# Substitutions in a minibinder against hydroxyacylglutathione hydrolase

Target, hydroxyacylglutathione hydrolase: MRVERLVINEMGTNCYIVSGEDGGAVVIDPGGPLEPIEDYLQKQGLVVRAILLTHGHADHLAGLEALRERTGAPVYVHEADAEMLTDPARNLSAFMGRPVICRPADHRLKDGDVLEVGGLMVKVLHTPGHTPGGVCLDIAPQGAFIHPRVVFTGDTLFAGSIGRTDFPGGSYETLLASIRRALLPYEDDTVIYPGHEEDSTIGDERRFNPFLQDEEGLR

Starting binder, 93 residues: GPSFASLDGFLQRVTLRKFDAIKKLVKEAARLEAASGEGTSDEDKAELEEIKKFTRRNLIRLMKKINPEGVPADVNDLTLPELVDVVQAMIRQ

Modelled complex:
């Protein structure tokens, strides 16, 4: 399993291209122009089998329609964020100076869904708080017995921080509960790939992330 | 150019909270190092190194978040207290 990270726009959004051994790939959060994504896909000989959104903010989906049209790949988003794709006020692109309007997702995800796509096994973890439909994606090679544990955390958990909760649909208390329920049970060496900034591990974040240390510090 | 003052109020508060937590880790690393001696376990030495590595990485991340162009050219040669001083100066700008 290979993970390619593209810092795809001026907001510093990470687009991930994750590929298995069969030449299939998934694209996570295509938040910028098609060209860097397509260049990587062509160079590696990859076929996009799914486009997965961690949440419905515009900086994570700004290049979605171009990629969808070029690849024909189905688009997945959690059901609670699904309306954000078609509404520039809800995805906050109205504040970016150019509205981003997409067709509806092909599939609406729910907590615990498992996808077998692109030679990969994708498990969906619903982690609301940054948006109502924010998800983390636990991805492993299909059929592997031993593999590095990796989770794509979107704007739920960052290296040394958490997602902001002051936009519509956000909740600080909900986001912390989501992280504790869905992410902190993972083993220390689990790699997290966030929607912005560098990767980290669950062990480092459990131990040192200031937003996870105590209940009094949550304020 | 980019500065602490140009961050919105939410991002300013998040930055200050991160910095406060990191300063506590710098103090903890200093206490552990000062207490180190012949009787210090391998586990305690490894813990000190983990705290130092995490703390350094996050101080540099804070600098880049405030102003990437303001990161000192010799940043990798600075001590943890010196890195704290750089971040503190950037916040006060």
């Amino acid at each position: 399993m290979r993970v390619e990270r593209l810092v795809i726009n001026e907001m510093g959004t990470n687009c991930y291209i994750v590929s298995g051994e069969d030449g299939g790939a998934v694209v996570i959060d295509p938040g910028g122009p098609l060209e860097p994504i397509e260049d990587y896909l062509q160079k590696q000989g990859l076929v996009v089998r799914a486009i997965l959104l961690t949440h419905g903010h515009a900086d994570h989906l700004a290049g979605l329609e171009a990629l969808r049209e070029r690849t024909g790949a189905p688009v997945y988003v959690h059901e609670a964020d699904a309306e954000m794709l078609t509404d520039p006020a809800r995805n906050l692109s109205a504040f970016m100076g150019r509205p981003v309007i997409c067709r509806p997702a092909d599939h609406r995800l729910k907590d615990g869904d498992v996808l077998e796509v692109g030679g990969l096994m994708v498990k969906v973890l619903h982690t609301p708080g940054h948006t109502p439909g924010g998800v983390c994606l636990d991805i492993a090679p299909q059929g592997a017995f031993i593999h590095p544990r990796v989770v794509f955390t979107g704007d739920t958990l960052f290296a040394g921080s958490i997602g902001r909760t002051d936009f519509p649909g956000g909740s600080y208390e909900t986001l912390l509960a989501s992280i504790r329920r869905a992410l902190l049970p993972y083993e220390d060496d689990t790699v997290i790939y966030p929607g912005h900034e560098e990767d980290s591990t669950i062990g480092d974040e459990r131990r040192f992330n200031p937003f996870l240390q105590d209940e009094e510090g949550l304020r | 150019g980019p500065s602490f003052a140009s961050l919105d109020g939410f991002l300013q508060r998040v930055t200050l909270r991160k910095f406060d937590a990191i300063k506590k880790l710098v103090k903890e690393a200093a206490r552990l190092e000062a207490a180190s001696g012949e009787g210090t376990s391998d586990e305690d030495k490894a813990e000190l190194e983990e705290i130092k590595k995490f703390t350094r990485r996050n101080l540099i991340r804070l600098m880049k978040k405030i102003n990437p162009e303001g990161v000192p050219a010799d940043v990798n040669d600075l001590t943890l207290p010196e890195l704290v001083d750089v971040v503190q100066a950037m916040i006060r700008q």

The site consisted mostly of target loops, together with a helical stretch bearing Asp204, Arg207 and Phe208. Binder helix 1 ran from target Arg164 and Asp166 across Phe211 and Pro210 to Phe208. Binder helix 2 also met Phe208 and paired charges with target Glu198, Asp204 and Arg207.

All structures and binding effects were computed, and none was measured. Each variant was built on the best design so far, the baseline, and compared with it.

## p.Phe54Tyr

Binder Phe54, in helix 2, rested against target Asp204 and Phe208. With tyrosine in its place, affinity was predicted to rise, and the variant became the baseline.

Tyr54 stayed against Phe208 and hydrogen-bonded to its backbone. The hydroxyl probably added a polar anchor while preserving aromatic packing, although contacts also shifted at binder Arg17, Lys18 and Glu47.

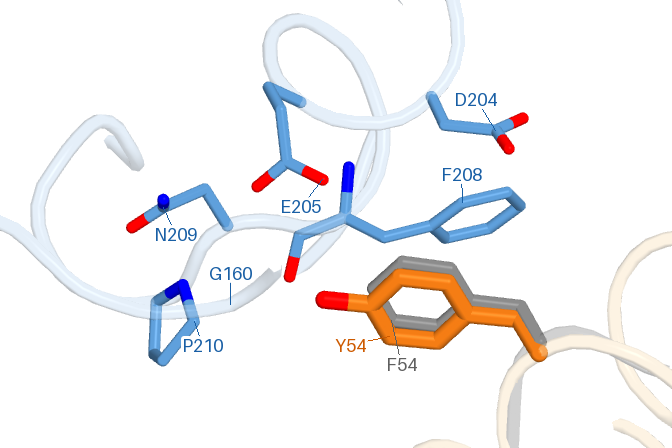
Close-up of p.Phe54Tyr, with the old side chain gray, the new one orange, and target residues including Asp204, Glu205 and Phe208 blue. These views use one predicted model apiece and draw its polar contacts as dashes; the text follows the consensus of the predictions, so the two can differ.

## p.Glu50Asn

Binder Glu50, in helix 2, formed a salt bridge with target Arg207. Asparagine was evaluated for its effect on binding, and the computed call was neutral. The baseline stood.

Asn50 only grazed Arg207, while binder Tyr54 gained contacts with target Asp204 and Glu205. Either the bridge contributed little or these adjustments offset its loss.

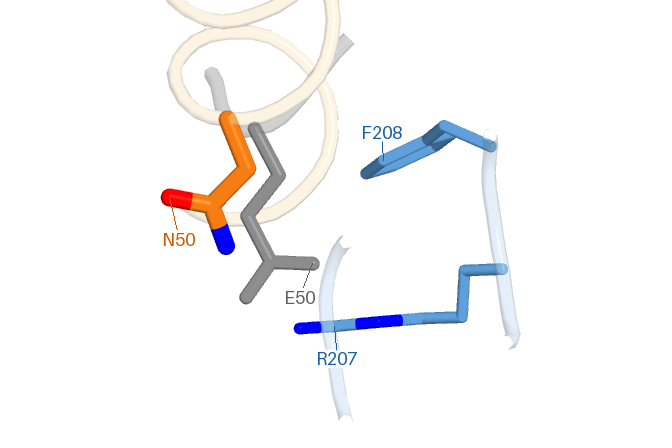
The p.Glu50Asn substitution beside target Arg207 and Phe208.

## p.Leu11Asp

Binder Leu11, in helix 1, lightly brushed target Arg164. The entry for p.Leu11Asp read neutral for predicted binding, and it was not retained.

Asp11 made a salt bridge with Arg164, but the one between binder Lys65 and target Glu197 disappeared. That trade, or the cost of drawing a carboxylate out of water, may have cancelled any benefit.

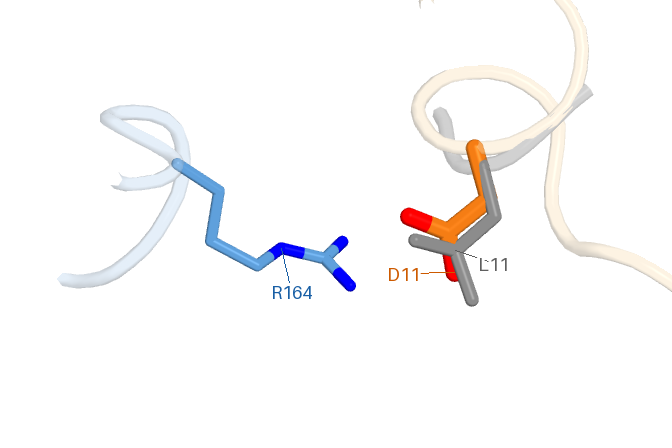
The p.Leu11Asp substitution with target Arg164.

## p.Phe10Tyr

Binder Phe10, in helix 1, lay against target Arg164 and Asp166. When the binder carried tyrosine here, its modelled affinity rose, so p.Phe10Tyr joined p.Phe54Tyr in the baseline.

Tyr10 kept both contacts and added a hydrogen bond to the backbone of target Thr165. Loops often leave backbone groups available, and the hydroxyl likely satisfied one without displacing the ring.

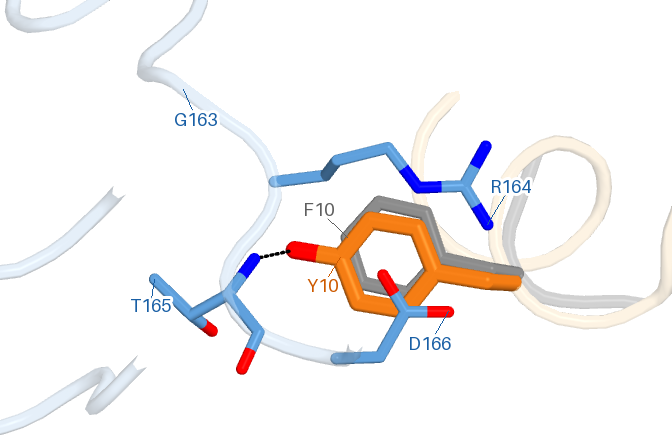
View of p.Phe10Tyr with target Arg164, Thr165 and Asp166.

## p.Arg17Met

Binder Arg17, in helix 1, leaned on target Phe211. Methionine was assessed in its place, and the binding prediction was neutral. Arginine stayed.

Met17 touched target Pro210, Phe211 and Leu218, and binder Lys18 and Arg61 gained hydrogen bonds. This nonpolar patch apparently did not require a positive charge, but wider contact from a flexible chain brought no clear advantage.

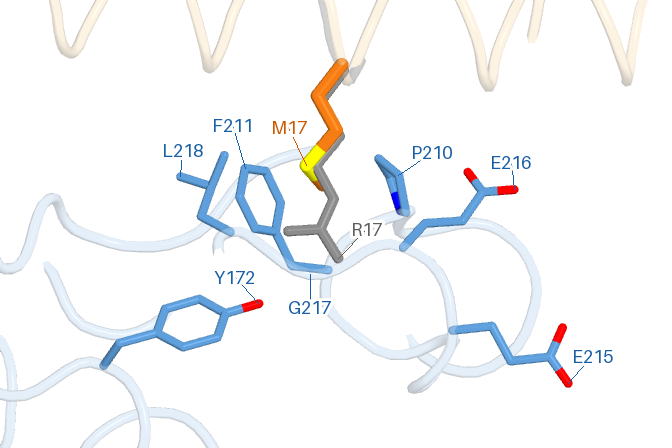
View of p.Arg17Met with target residues including Pro210, Phe211 and Leu218.

## p.Lys24Met

Binder Lys24, in helix 1, had no lasting contact with the target. The predicted effect of p.Lys24Met was entered as unfavorable for binding, and lysine was kept.

Met24 found no stable partner either, so the contacts did not explain the decline. A change in overall charge or an exposed nonpolar side chain might have contributed.

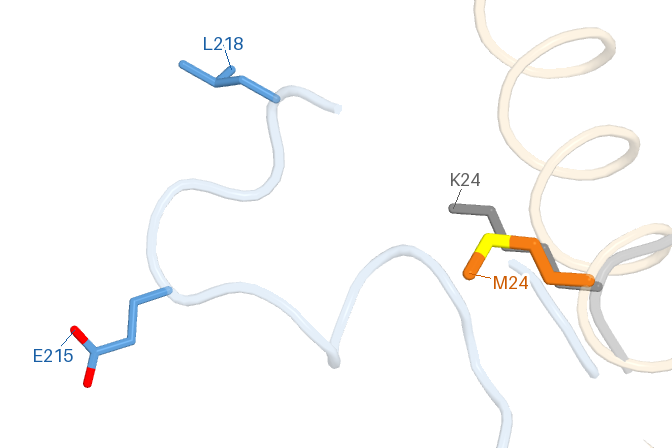
The p.Lys24Met substitution with target Glu215 and Leu218.

## p.Asp8Ser

Binder Asp8, in the loop before helix 1, formed a salt bridge with target Arg164. With serine there, affinity was predicted to fall sharply, and the variant was set aside.

Ser8 made no consistent contact with the target. Being short and uncharged, it presumably could not replace a carboxylate that held Arg164 beside the ring of binder Tyr10.

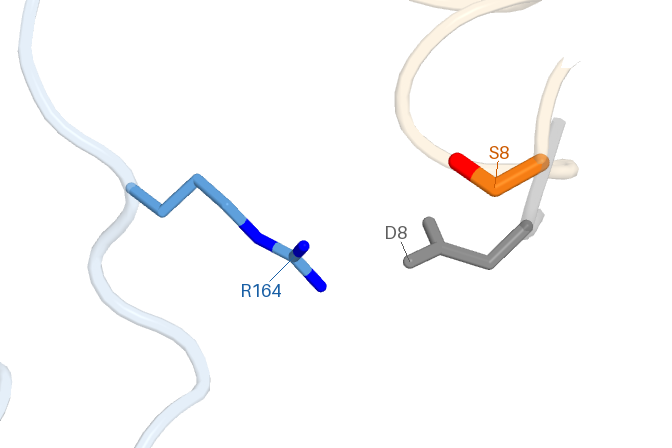
Close-up of p.Asp8Ser and target Arg164.

## p.Arg17His

Binder Arg17 still rested on target Phe211. Histidine was evaluated at this position, and the computed call on binding was favorable. The substitution was carried forward.

His17 lay against target Phe211 and Leu218; elsewhere, binder Asp8 came near the like-charged target Asp166. Methionine had also reached Leu218 without benefit, so the gain may have reflected the fit of a compact, rigid ring more than that contact alone.

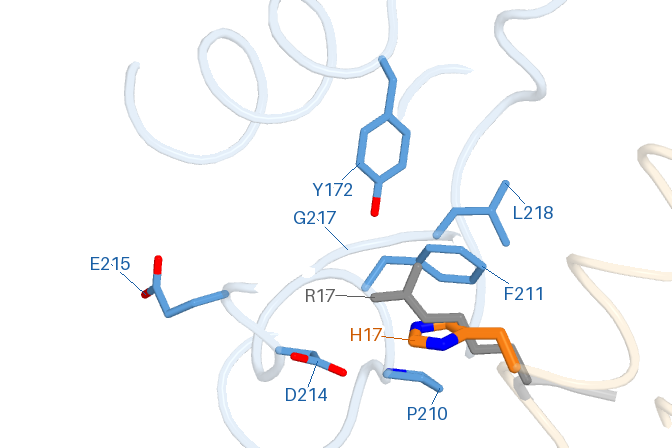
Close-up of p.Arg17His with target residues including Pro210, Phe211 and Leu218.

## p.Glu47Asp

Binder Glu47, in helix 2, was salt-bridged to target Arg207. The entry for p.Glu47Asp showed a neutral effect on modelled binding, leaving the baseline unchanged.

Asp47 preserved the bridge, and binder Arg13 gained a hydrogen bond to the backbone of target Arg219. The long, flexible Arg207 probably accommodated an acid one methylene shorter.

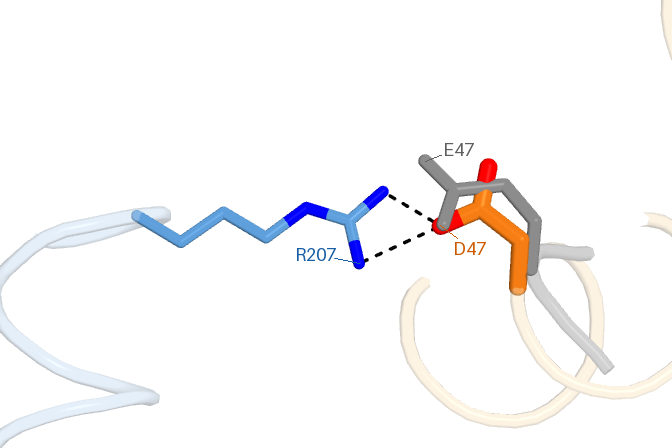
The p.Glu47Asp substitution beside target Arg207.

## p.Arg13Ala

Binder Arg13, in helix 1, made only glancing contact with target Leu218 and Arg219. Once the binder carried alanine here, its predicted affinity dropped steeply, and arginine was retained.

The variant could not be placed reliably on the target, so there were no new contacts to interpret. The light touch of Arg13 did not account for so large an effect; a longer-range electrostatic role was one possibility.

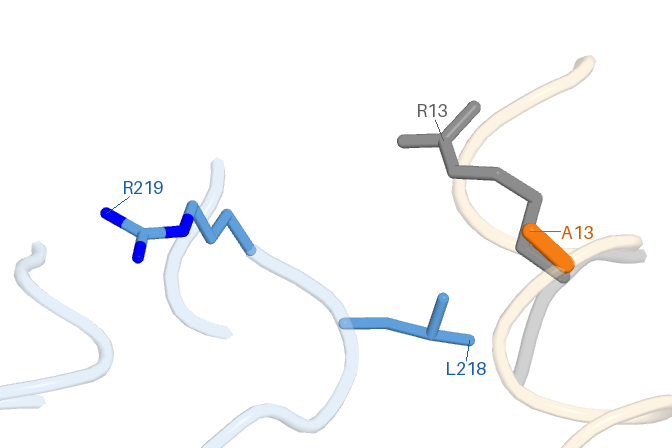
View of p.Arg13Ala with target Leu218 and Arg219.

## p.Ile22Tyr

Binder Ile22, in helix 1, had no persistent partner on the target. Tyrosine was examined for its effect on binding, and the prediction was strongly favorable. This variant became the baseline.

Tyr22 hydrogen-bonded to the backbone of target Gly160 and settled against Pro210. Binder Lys18 gained a hydrogen bond to target Ser161, and binder Tyr54 exchanged its bond to the Phe208 backbone for one to target Glu205. The longer side chain likely spanned a gap that isoleucine could not, with aromatic packing well suited to proline.

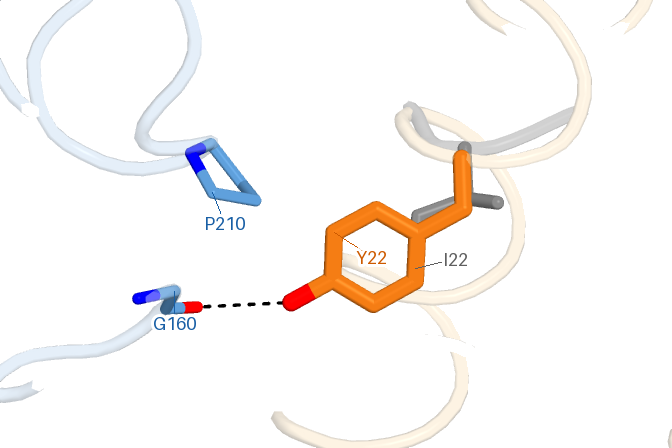
Close-up of p.Ile22Tyr with target Gly160 and Pro210.

## p.Ile51Met

Binder Ile51, in helix 2, sat against target Phe208. The computed effect of p.Ile51Met was entered as neutral for binding, and isoleucine remained.

Met51 met the same ring. The position seemed to accept either a branched or an unbranched nonpolar side chain of similar size.

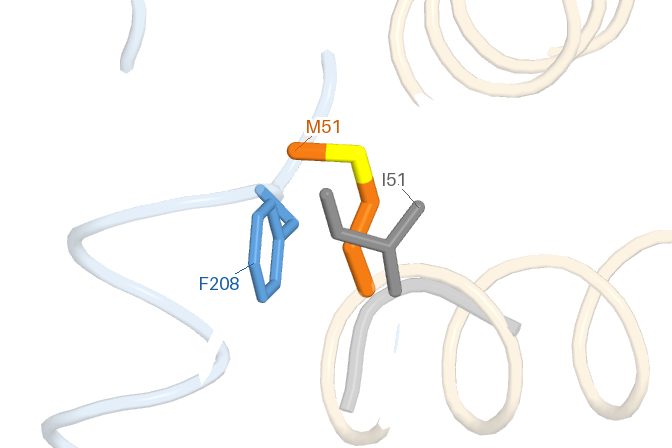
The p.Ile51Met substitution beside target Phe208.

## p.Tyr22Asn

Binder Tyr22 engaged the target's Gly160 backbone and Pro210 ring. With asparagine substituted, affinity was expected to fall, so tyrosine was kept.

Asn22, like the original isoleucine, held no steady contact. Asparagine can form hydrogen bonds, but it probably lacked both the reach and the packing surface needed here.

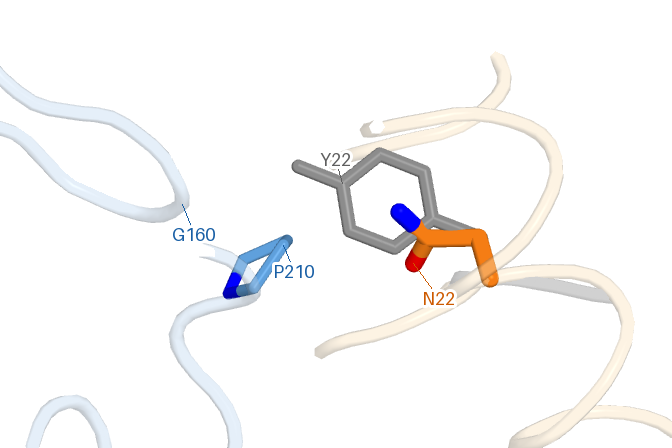
View of p.Tyr22Asn with target Gly160 and Pro210.

## p.Leu7Met

Binder Leu7, in the loop before helix 1, made no sustained target contact. Methionine was evaluated, and the call on predicted binding was neutral. The baseline stood.

Met7 likewise stayed clear of the target. Exchanging similar nonpolar residues outside the interface presumably disturbed little.

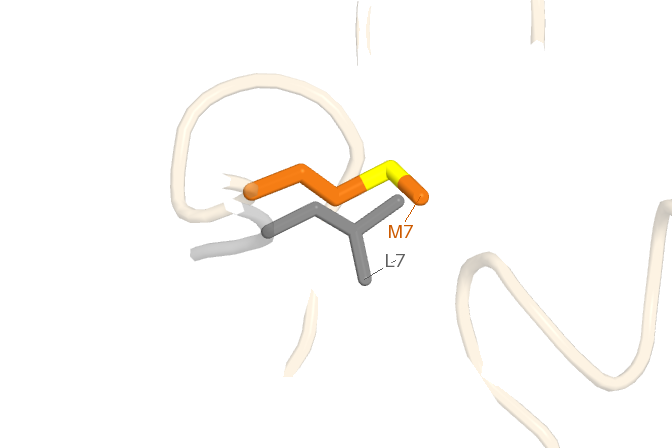
Close-up of p.Leu7Met, with no target residue near enough to be drawn.

## p.Tyr10Asp

Binder Tyr10 contacted target Arg164, Asp166 and Leu218 and hydrogen-bonded to the Thr165 backbone. The entry for p.Tyr10Asp read strongly unfavorable for predicted binding, and the variant was dropped.

Asp10 kept only the Asp166 contact, bringing two negative charges together. Binder Tyr54 also lost target Asp204 and Glu205 while regaining its bond to the Phe208 backbone. Repulsion and the loss of the ring shared by phenylalanine and tyrosine probably both mattered.

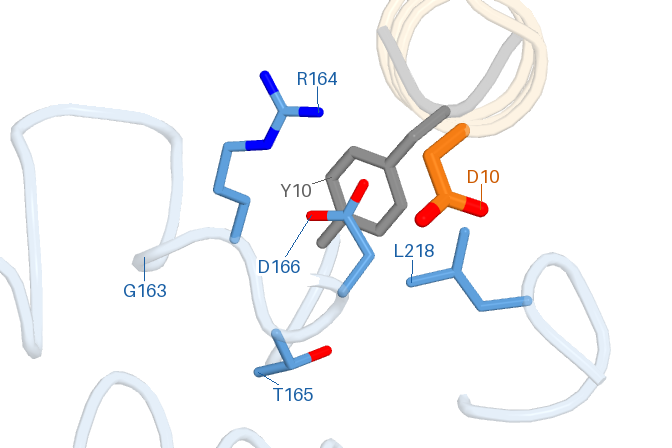
The p.Tyr10Asp substitution with target residues including Arg164, Thr165 and Asp166.

## p.His17Asn

In this baseline, binder His17 touched target Pro210, Phe211 and Leu218 and hydrogen-bonded to the Pro210 backbone. When the binder carried asparagine instead, its computed affinity fell. Histidine was retained.

Asn17 kept Leu218 and bonded to the backbone of target Arg219, but left Pro210 and Phe211. Binder Lys18 and Leu25 also lost packing. Arginine, methionine and histidine had all touched Phe211, suggesting that this contact counted for more than the replacement hydrogen bond.

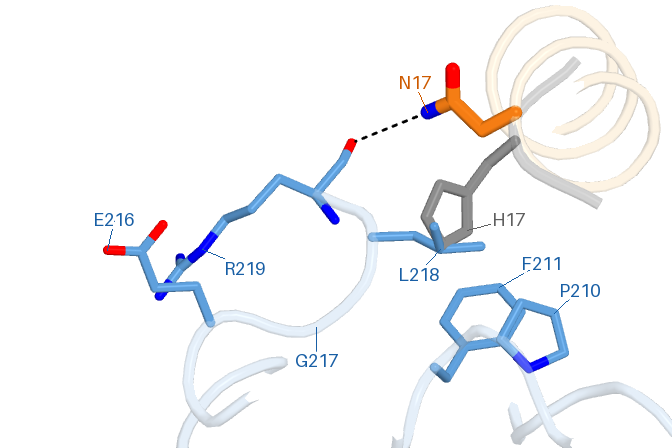
View of p.His17Asn with target residues including Pro210, Phe211, Leu218 and Arg219.

## p.Lys18Tyr

Binder Lys18, in helix 1, lay along target Ser161 and Phe211 and hydrogen-bonded to the serine. Tyrosine was assessed here, and the binding prediction was strongly unfavorable. Lysine stayed.

Tyr18 touched both residues but lacked the hydrogen bond. Binder His17 lost its hold on target Pro210, and binder Leu25 parted from target Phe208. The bulky ring may have pushed helix 1 out of position where a slender, charged chain had fitted.

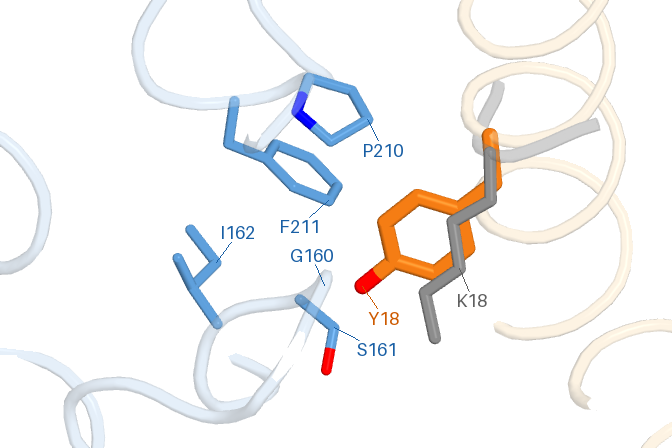
Close-up of p.Lys18Tyr with target residues including Ser161, Pro210 and Phe211.

## p.Phe10Tyr/p.Arg17His/p.Ile22Tyr/p.Phe54Tyr

The best design overall carried these four substitutions. Its predicted binding was far better than that of the starting binder, and its interface was modelled with confidence.

Final binder: GPSFASLDGYLQRVTLHKFDAYKKLVKEAARLEAASGEGTSDEDKAELEEIKKYTRRNLIRLMKKINPEGVPADVNDLTLPELVDVVQAMIRQ

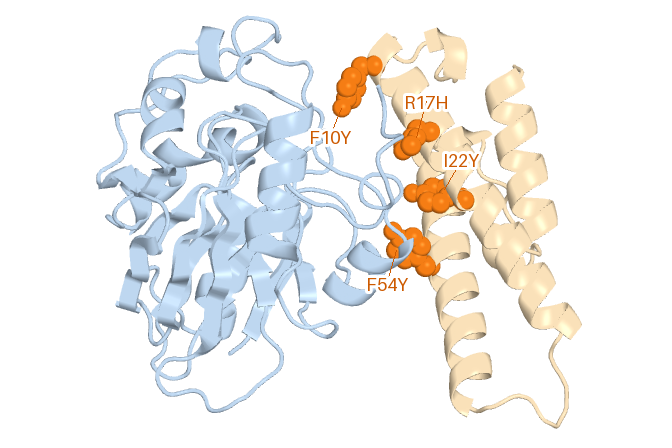
The whole final complex, with the target pale blue, the binder pale orange, and side chains that differ from the start as orange spheres.

## What this target wants from a binder

The predictions favored rings that could both pack and hydrogen-bond to the target's backbone. In the final model, binder Tyr10 reached target Thr165, binder Tyr22 reached target Gly160, and binder Tyr54 reached target Gly160 and Asn209. At binder position 17, histidine was the preferred partner for target Pro210, Phe211 and Leu218.

They also favored an acid at binder position 8 facing target Arg164, lysine at 18 beside target Ser161 and, for reasons the contacts left unclear, binder Arg13 and Lys24. Binder Leu25 and Ile51 supplied nonpolar cover for target Phe208. Charge pairs completed the interface: binder Glu47 and Glu50 with target Arg207, and binder Arg61 and Lys65 with the target's Glu197–Glu198 patch. Binder positions 7, 11, 47, 50 and 51 each tolerated the one substitution tried.

The predictions argued against an acid at binder position 10 next to target Asp166, a bulky ring at 18, short polar replacements such as serine at 8 or asparagine at 17 and 22, and nonpolar replacements for the basic residues at 13 and 24.